Student: What is the target, and where is the site?

Tutor: It is a GerMN domain-containing protein from Actinomycetes, possibly just one domain. The site spans helices, strands and loops. Nothing here is measured: structures and outcomes are all computed predictions.

Student: Here is the target: MAATAALAGCGISDAGPRNAGAPAVGGLNREGSELVRVYFLTPDGPWPATRPAPPGAGPQQALDALLGGPTAQERARGLDTALPAGSRVGVQTSAGTVDLRLPWTVAELAGAAVSQLVCTAAAAPGIPGGKPPVDVVVRVHEAGFEGSPWEVGCDETGTVVPRGHAPSG

And the starting binder, a nanobody: QVQLVETGGGLVQAGGSLRLSCATSGFTSNIFISGWYRQAPGKERELVASITSDGSTRYADSVKGRFTISRDNAKNTISLEMNSLKPDDTAVYYCNIIQLNDRKNRNWGQGTQVTVSS

Here is the predicted structure of the unmutated complex.
């Protein structure tokens, strides 16, 4: 019920089923039993699905989960994806920044698929620098493009916004 | 739906200039990214230049300093000014746009042929 309040644009808020994991007590990394947010689509727009993550899961694991598509349970709840099947995105990080290396140009993707990639990357665990998702810069490197990556972010509503003059880390 | 019409191509000698124009219409929300792409015979389509809604631009290294992308929101046009053209710039040039609410890929238009003779 509270999960249907859909704080989807407000960072780490929604809960899927939760396991009774070990508590994070006394100096444990908050990511040790953390949830990963993977942006799928509802009829009303992007919506972050929450999944348990093993300790040490990072941005590559979040993007791999995204490209694997919704689980059967997530599809039964109406979640879908616009991303092509059978592809993998390369992921590298630096302080406050995620570099995505796509096997496509963005023109080959639906705009909603671009939103899924960017917002999942921005919300990924394990990005150095400890920035909240709204402050993460996502650099999108398109297939075959020998130039500057596209620099974007994901705002608190789940909308992709430009970051074209953000300082390089 | 969104309609894209590319014009301004032609035959030009190496070192010459062309200005391509892309008329856009039929979009349901603000265009987030506009871009020019090209496809030479036997090659895959590649991004040449793009411009985001805030005016930031990106260029392929092979065209940086020679090509300029711009957008005129009042006229709903995207332009590519091409200077110091080389035979390697010979291709069909296409424009495209991205609206982040779209769930389906766009079909490409016919494009406009640019041929640079040596």
């Amino acid at each position: 019920m509270a999960a249907t309040a859909a704080l989807a644009g407000c960072g780490i808020s929604d809960a899927g089923p939760r396991n009774a994991g070990a508590p994070a007590v006394g100096g444990l990394n908050r990511e040790g039993s953390e949830l990963v947010r993977v942006y799928f689509l509802t009829p009303d727009g992007p919506w972050p699905a929450t999944r348990p993550a093993p300790p040490g899961a990072g941005p590559q694991q979040a993007l791999d989960a995204l490209l694997g598509g919704p689980t059967a349970q997530e599809r039964a709840r109406g979640l879908d994806t616009a991303l092509p099947a059978g592809s993998r995105v390369g992921v590298q990080t630096s302080a406050g920044t995620v570099d995505l290396r796509l096997p496509w140009t963005v023109a080959e993707l639906a705009g909603a698929a671009v939103s899924q990639l960017v917002c999942t990357a921005a919300a990924a665990p394990g990005i150095p620098g400890g920035k909240p998702p709204v402050d993460v810069v996502v650099r999108v490197h398109e297939a075959g493009f020998e130039g500057s990556p596209w620099e974007v972010g994901c705002d608190e509503t789940g909308t992709v916004v430009p970051r074209g003059h953000a300082p390089s880390g | 739906q969104v309609q894209l019409v590319e014009t301004g191509g032609g035959l030009v000698q190496a070192g010459g200039s062309l200005r391509l124009s892309c008329a856009t219409s039929g979009f349901t929300s603000n265009i987030f990214i506009s871009g020019w792409y090209r496809q030479a015979p036997g090659k895959e389509r590649e991004l040449v230049a793009s411009i985001t809604s805030d005016g930031s631009t990106r260029y392929a290294d092979s065209v940086k300093g020679r090509f300029t992308i711009s957008r005129d929101n009042a006229k709903n046009t995207i332009s590519l000014e091409m200077n110091s053209l080389k035979p390697d710039d010979t291709a069909v040039y296409y424009c495209n746009i991205i609206q982040l609410n779209d769930r389906k890929n766009r079909n490409w238009g016919q494009g406009t042929q640019v041929t640079v003779s040596s």

Numbering is sequential along each chain, not by an antibody scheme. The first trial mutates the binder's CDR3, where I98 touches target V106, and N105 touches target L109 and hydrogen-bonds to the backbone of E108 and A110. Does I98V/N105K leave predicted binding unchanged?

Tutor: No, it goes up, making this the best design so far. V98 keeps its contact, and K105 lies against target E108 and L109. Lysine may suit the acidic neighbor, but neither mutation is tested alone.

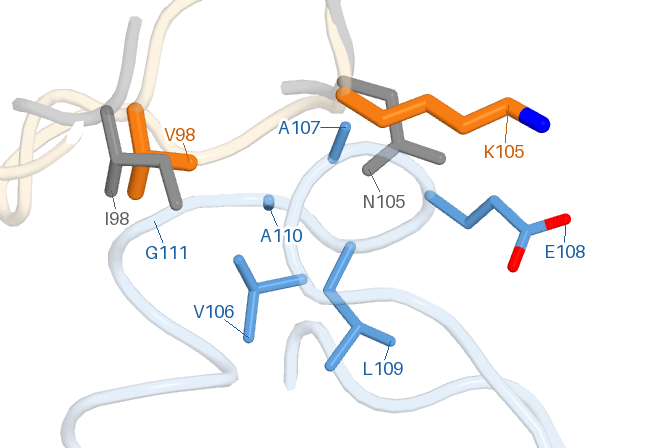
I98V/N105K near target V106, E108 and L109, with old side chains gray, new ones orange and target residues blue. In every panel, a dashed line is a polar contact in that particular model; the text counts only contacts that most of the models share.

Student: Binder R58, in CDR2, forms a salt bridge with target E142, touches F145 and W150, and hydrogen-bonds to the S148 backbone. V98 meets target V106, while R103, in CDR3, touches target L41 and hydrogen-bonds to the T42 and P43 backbone. Should I expect R58M/V98S/R103F to boost binding?

Tutor: No, expect a steep decline, with no reliable pose. Losing both arginines' polar contacts may be responsible.

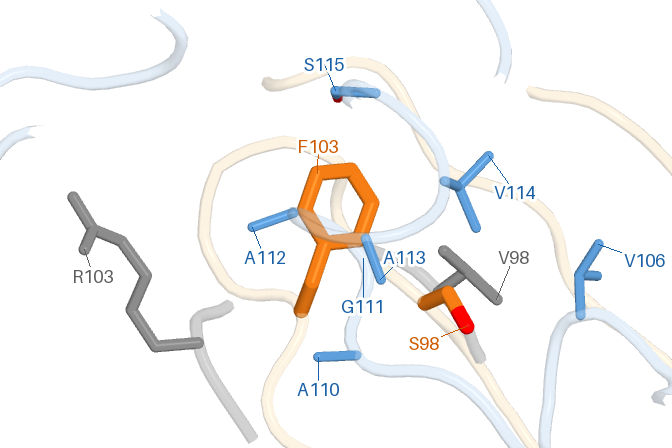
V98S/R103F, overlaid on the earlier pose, near target V106, A110 and A112.

Student: Binder F32, in CDR1, rests on target W150, V152 and V160 through P162; D54, in CDR2, also touches P162. How does F32L/D54F look for binding?

Tutor: Very poor: predicted binding deteriorates, and the binder's placement is uncertain. Either mutation could disturb the packing around target P162.

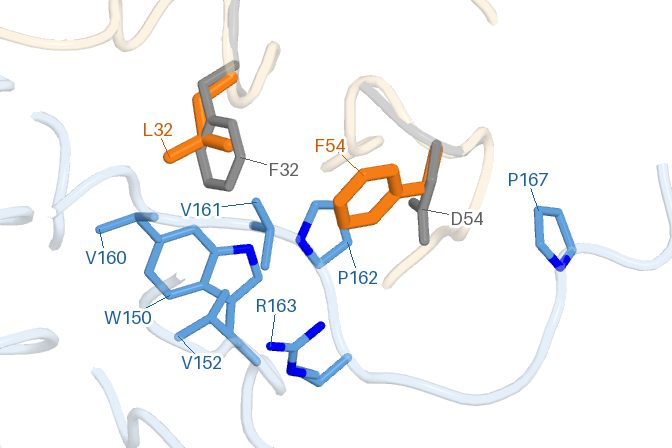
F32L/D54F, overlaid on the earlier pose, near target W150, V160 and P162.

Student: Binder F32 and R103 hold those same contacts, and K105 lies on target E108 and L109. Does F32I/R103H/K105F improve on the best design so far?

Tutor: No, predicted binding declines sharply. Without a dependable pose, I cannot apportion blame.

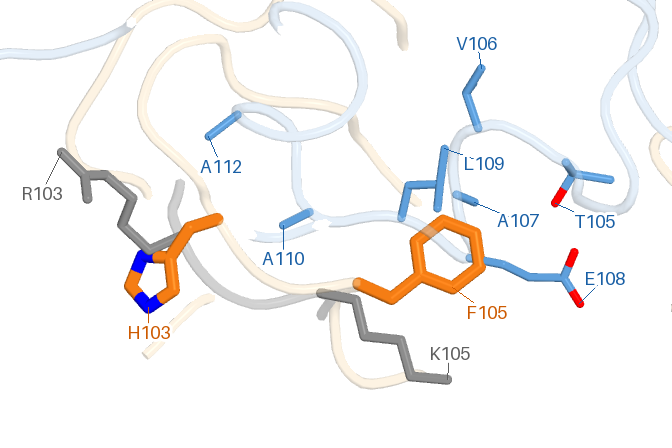
R103H/K105F, overlaid on the earlier pose, near target E108, L109 and A112.

Student: Binder D102, in CDR3, makes backbone-to-backbone hydrogen bonds with target G111 and A112. Does D102S improve or worsen binding?

Tutor: It worsens it, in the prediction. Serine keeps both bonds, so the contacts don't explain the loss.

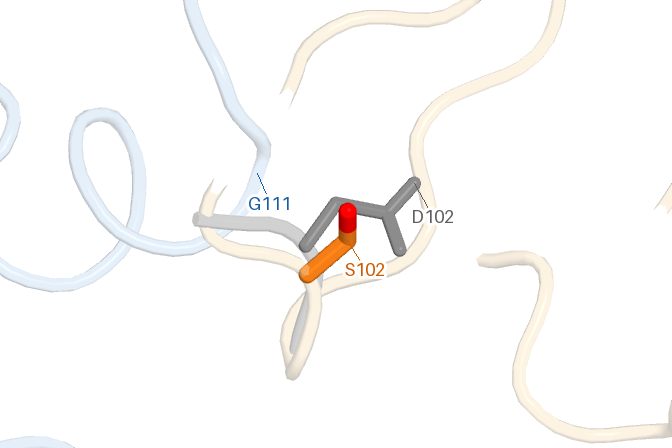
D102S beside target G111.

Student: Binder R58 pairs with target E142, V98 touches V106, and K104, in CDR3, grazes target A110. Does R58Q/V98I/K104M make this a weaker binder?

Tutor: Yes, it is predicted to be much weaker, with no settled pose. Isoleucine fit at 98 originally, so I suspect glutamine, which cannot form the salt bridge.

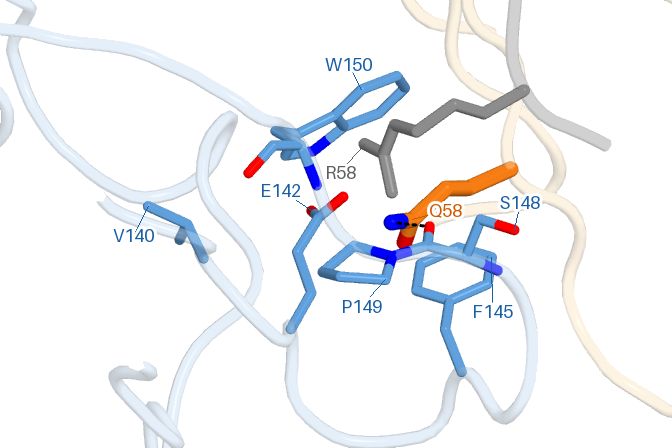
R58Q near target E142, F145 and W150.

Student: Binder K104 only brushes target A110. Does K104E leave binding unchanged?

Tutor: Yes, the prediction is about the same, and lysine stays. Glutamate makes equally little contact, probably why reversing the charge matters little.

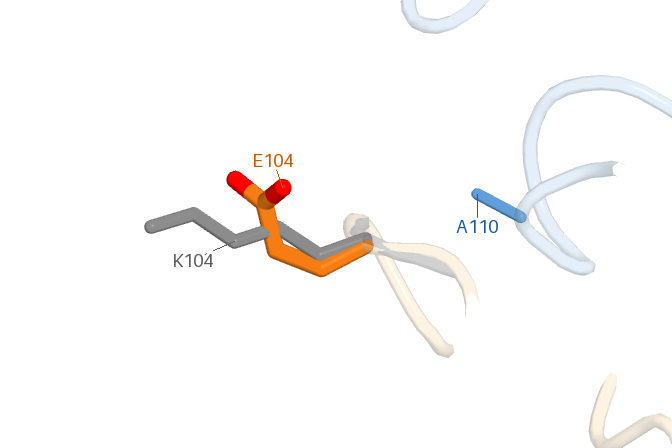
K104E beside target A110.

Student: Binder F32 covers the target's hydrophobic patch from W150 to P162. Should I expect F32L alone to boost binding?

Tutor: Yes, a boost is likely, and this becomes the best design so far. Leucine touches only target W150 and V160, while binder N101 gains a contact with target P46 and a hydrogen bond to S115. A smaller side chain may let the loops settle differently. This also points to D54F as the problem in the earlier pair.

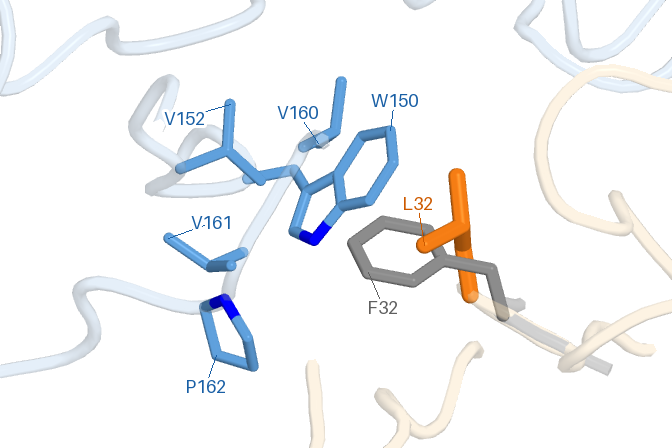
F32L near target W150, V160 and P162.

Student: Binder R103 touches target L41 and hydrogen-bonds to the T42 backbone. How does R103I look for binding?

Tutor: Poor; predicted binding deteriorates badly. Isoleucine only skims target L41, A82, A110 and A112, apparently lacking arginine's reach and hydrogen-bond donors.

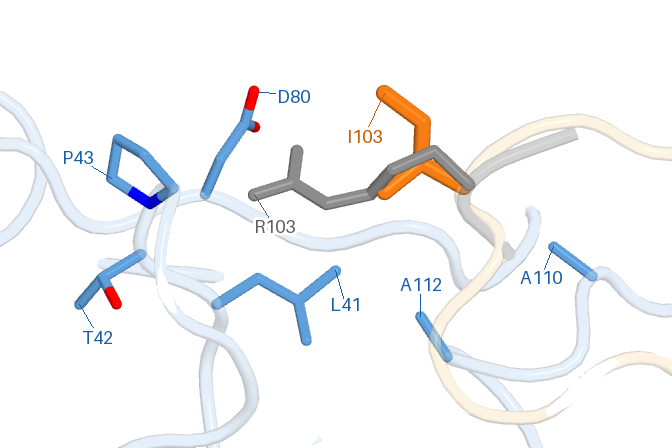
R103I near target L41, T42 and A112.

Student: Binder I33, in CDR1, touches target W150, N101 meets P46 and S115, and K105 touches E108. Does I33F/N101F/K105G improve on the best design so far?

Tutor: No, predicted binding falls a long way. F33 still touches target W150, but F101 trades its contacts for T159, and G105 has no stable partner. Any of them could contribute.

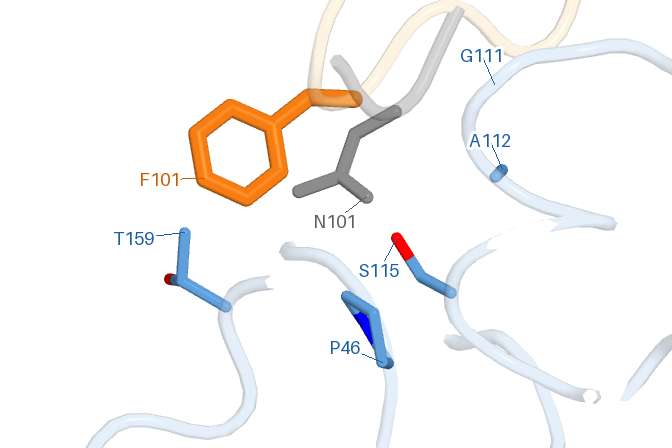
N101F near target P46, S115 and T159.

Student: Again binder I33 sits on target W150, and K105 on E108. Does I33F/K105W improve or worsen binding?

Tutor: It greatly worsens the prediction, although F33 keeps target W150 and W105 touches E108 and L109. Both trials containing I33F fare badly, hinting at crowding without isolating it.

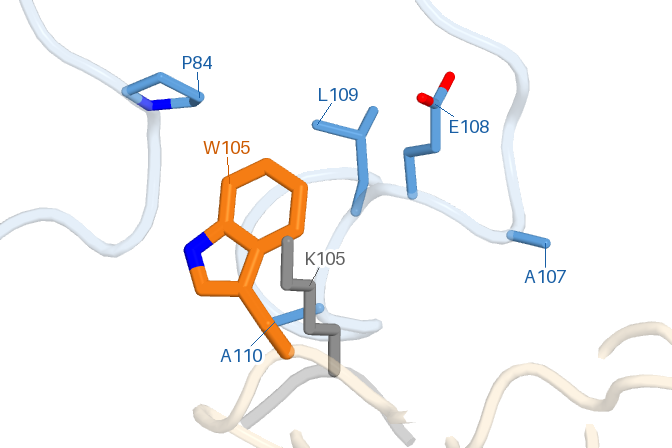
K105W near target E108 and L109.

Student: Back to binder R103, against target L41 and T42. Does R103P make this a weaker binder?

Tutor: Yes, far weaker by prediction. Proline merely grazes target A82, A110 and A112. As with isoleucine, the missing reach and hydrogen bond probably matter.

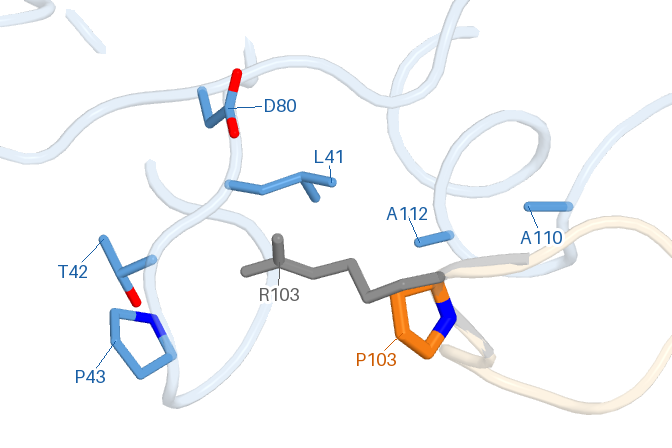
R103P near target L41, T42 and A112.

Student: Binder T52, in CDR2, touches target W150, K105 touches E108, and R106, in CDR3, hydrogen-bonds to the target's A107 and L109 backbone. Does T52A/K105P/R106S leave binding unchanged?

Tutor: No, predicted binding goes up, giving a new best design so far. A52 touches target W150 and P162, and P105 lies on E108 and L109, though S106 has no lasting contact. Binder L32 adds target V114 and P162, and D54 hydrogen-bonds to the G164 backbone. Closer packing may outweigh the lost bonds, but no single mutation earns the credit.

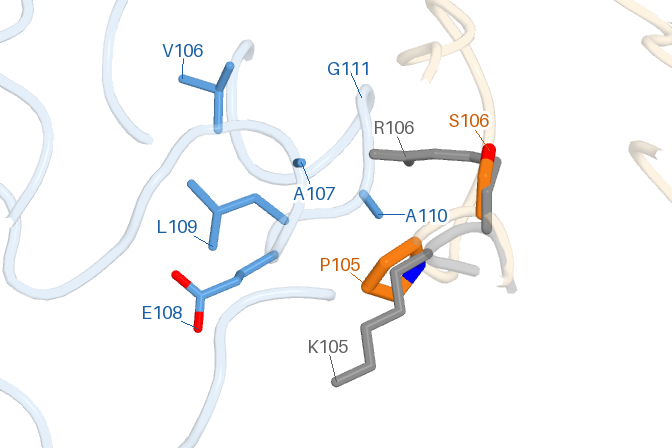
K105P/R106S near target A107, E108 and L109.

Student: Binder N96, in CDR3, touches target A107, and R103 still holds L41 and T42. Should I expect N96D/R103G to boost binding?

Tutor: No, expect a large decline and no trustworthy pose. Losing arginine could suffice, so N96D's effect is unclear.

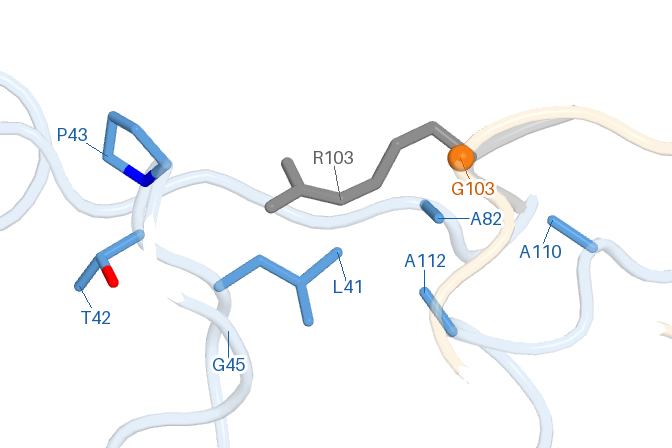
R103G near target L41, T42 and A82.

Student: Binder L32 now touches target V114, W150, V160 and P162. How does L32Y look for binding?

Tutor: Poor; predicted binding deteriorates. Tyrosine makes no consistent contact. Since phenylalanine could pack here earlier, the added hydroxyl may suit this nonpolar patch badly.

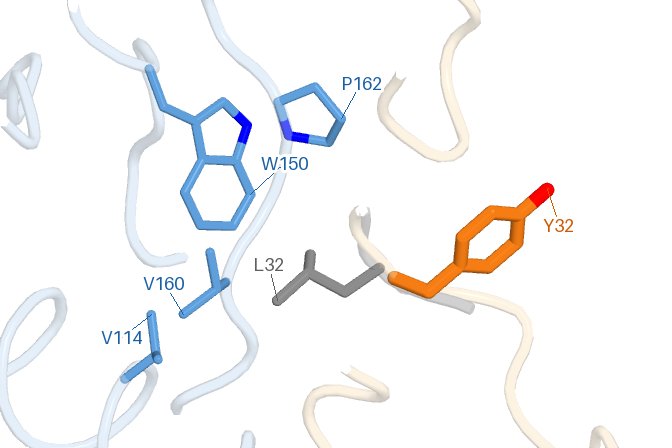
L32Y near target V114, W150, V160 and P162.

Student: Binder R58 bridges to target E142, while N101 and K104 just brush A112 and A110, respectively. Does R58Y/N101T/K104F improve on the best design so far?

Tutor: No, predicted binding drops heavily, and the pose is unresolved. R58Y removes the most interactions, making it the likeliest cause.

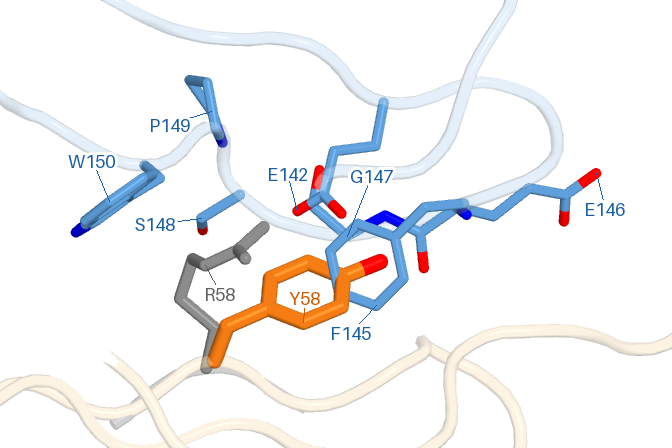
R58Y, overlaid on the earlier pose, near target E142, F145 and W150.

Student: Binder R58 has that same salt bridge, and P105 rests on target E108 and L109. Does R58Y/P105T improve or worsen binding?

Tutor: It worsens predicted binding considerably. T105 keeps both contacts. Y58 touches target P149 and W150 but loses E142, F145 and S148, suggesting a ring cannot replace arginine's charged tip.

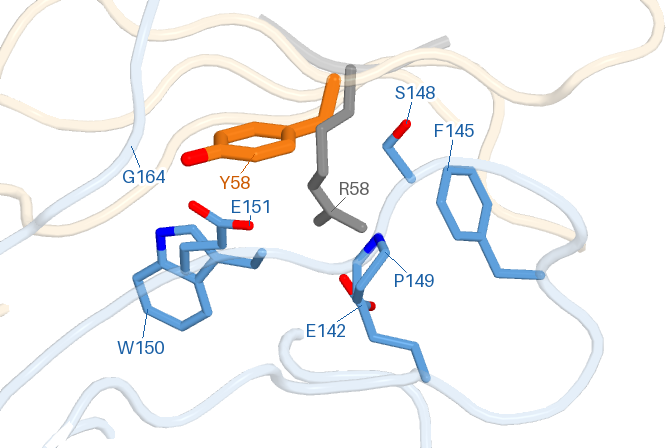
R58Y near target E142, P149 and W150.

Student: Binder L32 sits in the hydrophobic patch, R58 by target E142, and R103 by L41 and T42. Does L32F/R58I/R103G make this a weaker binder?

Tutor: Yes, it is expected to be much weaker. F32 touches target V152 and V160 through P162, I58 retains F145 and W150, and G103 hardly reaches A82 and A110. Both arginines' polar bonds are gone, plausibly the main cost.

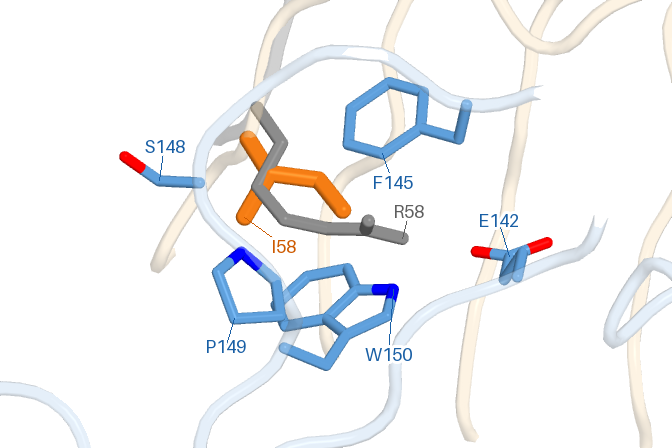
R58I near target E142, F145 and W150.

Student: Which design is best overall?

Tutor: The one carrying F32L/T52A/I98V/N105P/R106S, predicted to bind far better than the start, with a confident interface: QVQLVETGGGLVQAGGSLRLSCATSGFTSNILISGWYRQAPGKERELVASIASDGSTRYADSVKGRFTISRDNAKNTISLEMNSLKPDDTAVYYCNIVQLNDRKPSNWGQGTQVTVSS

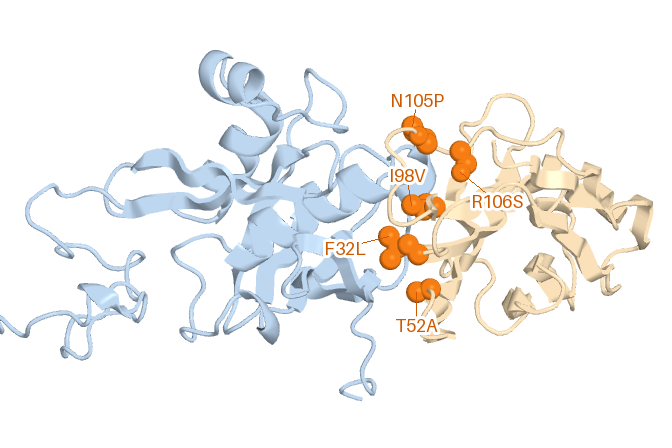
The final complex, with the target pale blue, the binder pale orange and side chains that differ from the start as orange spheres.

Student: So what does this target want from a binder?

Tutor: The predictions favor arginine at binder 103, reaching target L41 and the T42 backbone, and at 58, pairing with target E142 beside F145 and W150, although 58 is never mutated alone. Around target W150, V160 and P162, they favor modest nonpolar side chains: leucine at binder 32, with I33 and A52 alongside. Binder V98 and P105 fit against target V106, E108 and L109, though their support comes from combined mutations. Aspartate is preferred to serine at binder 102, while 104 tolerates either charge. Avoid replacing either arginine or putting tyrosine at 32, and be wary of aromatic rings at 33, 54 and 105.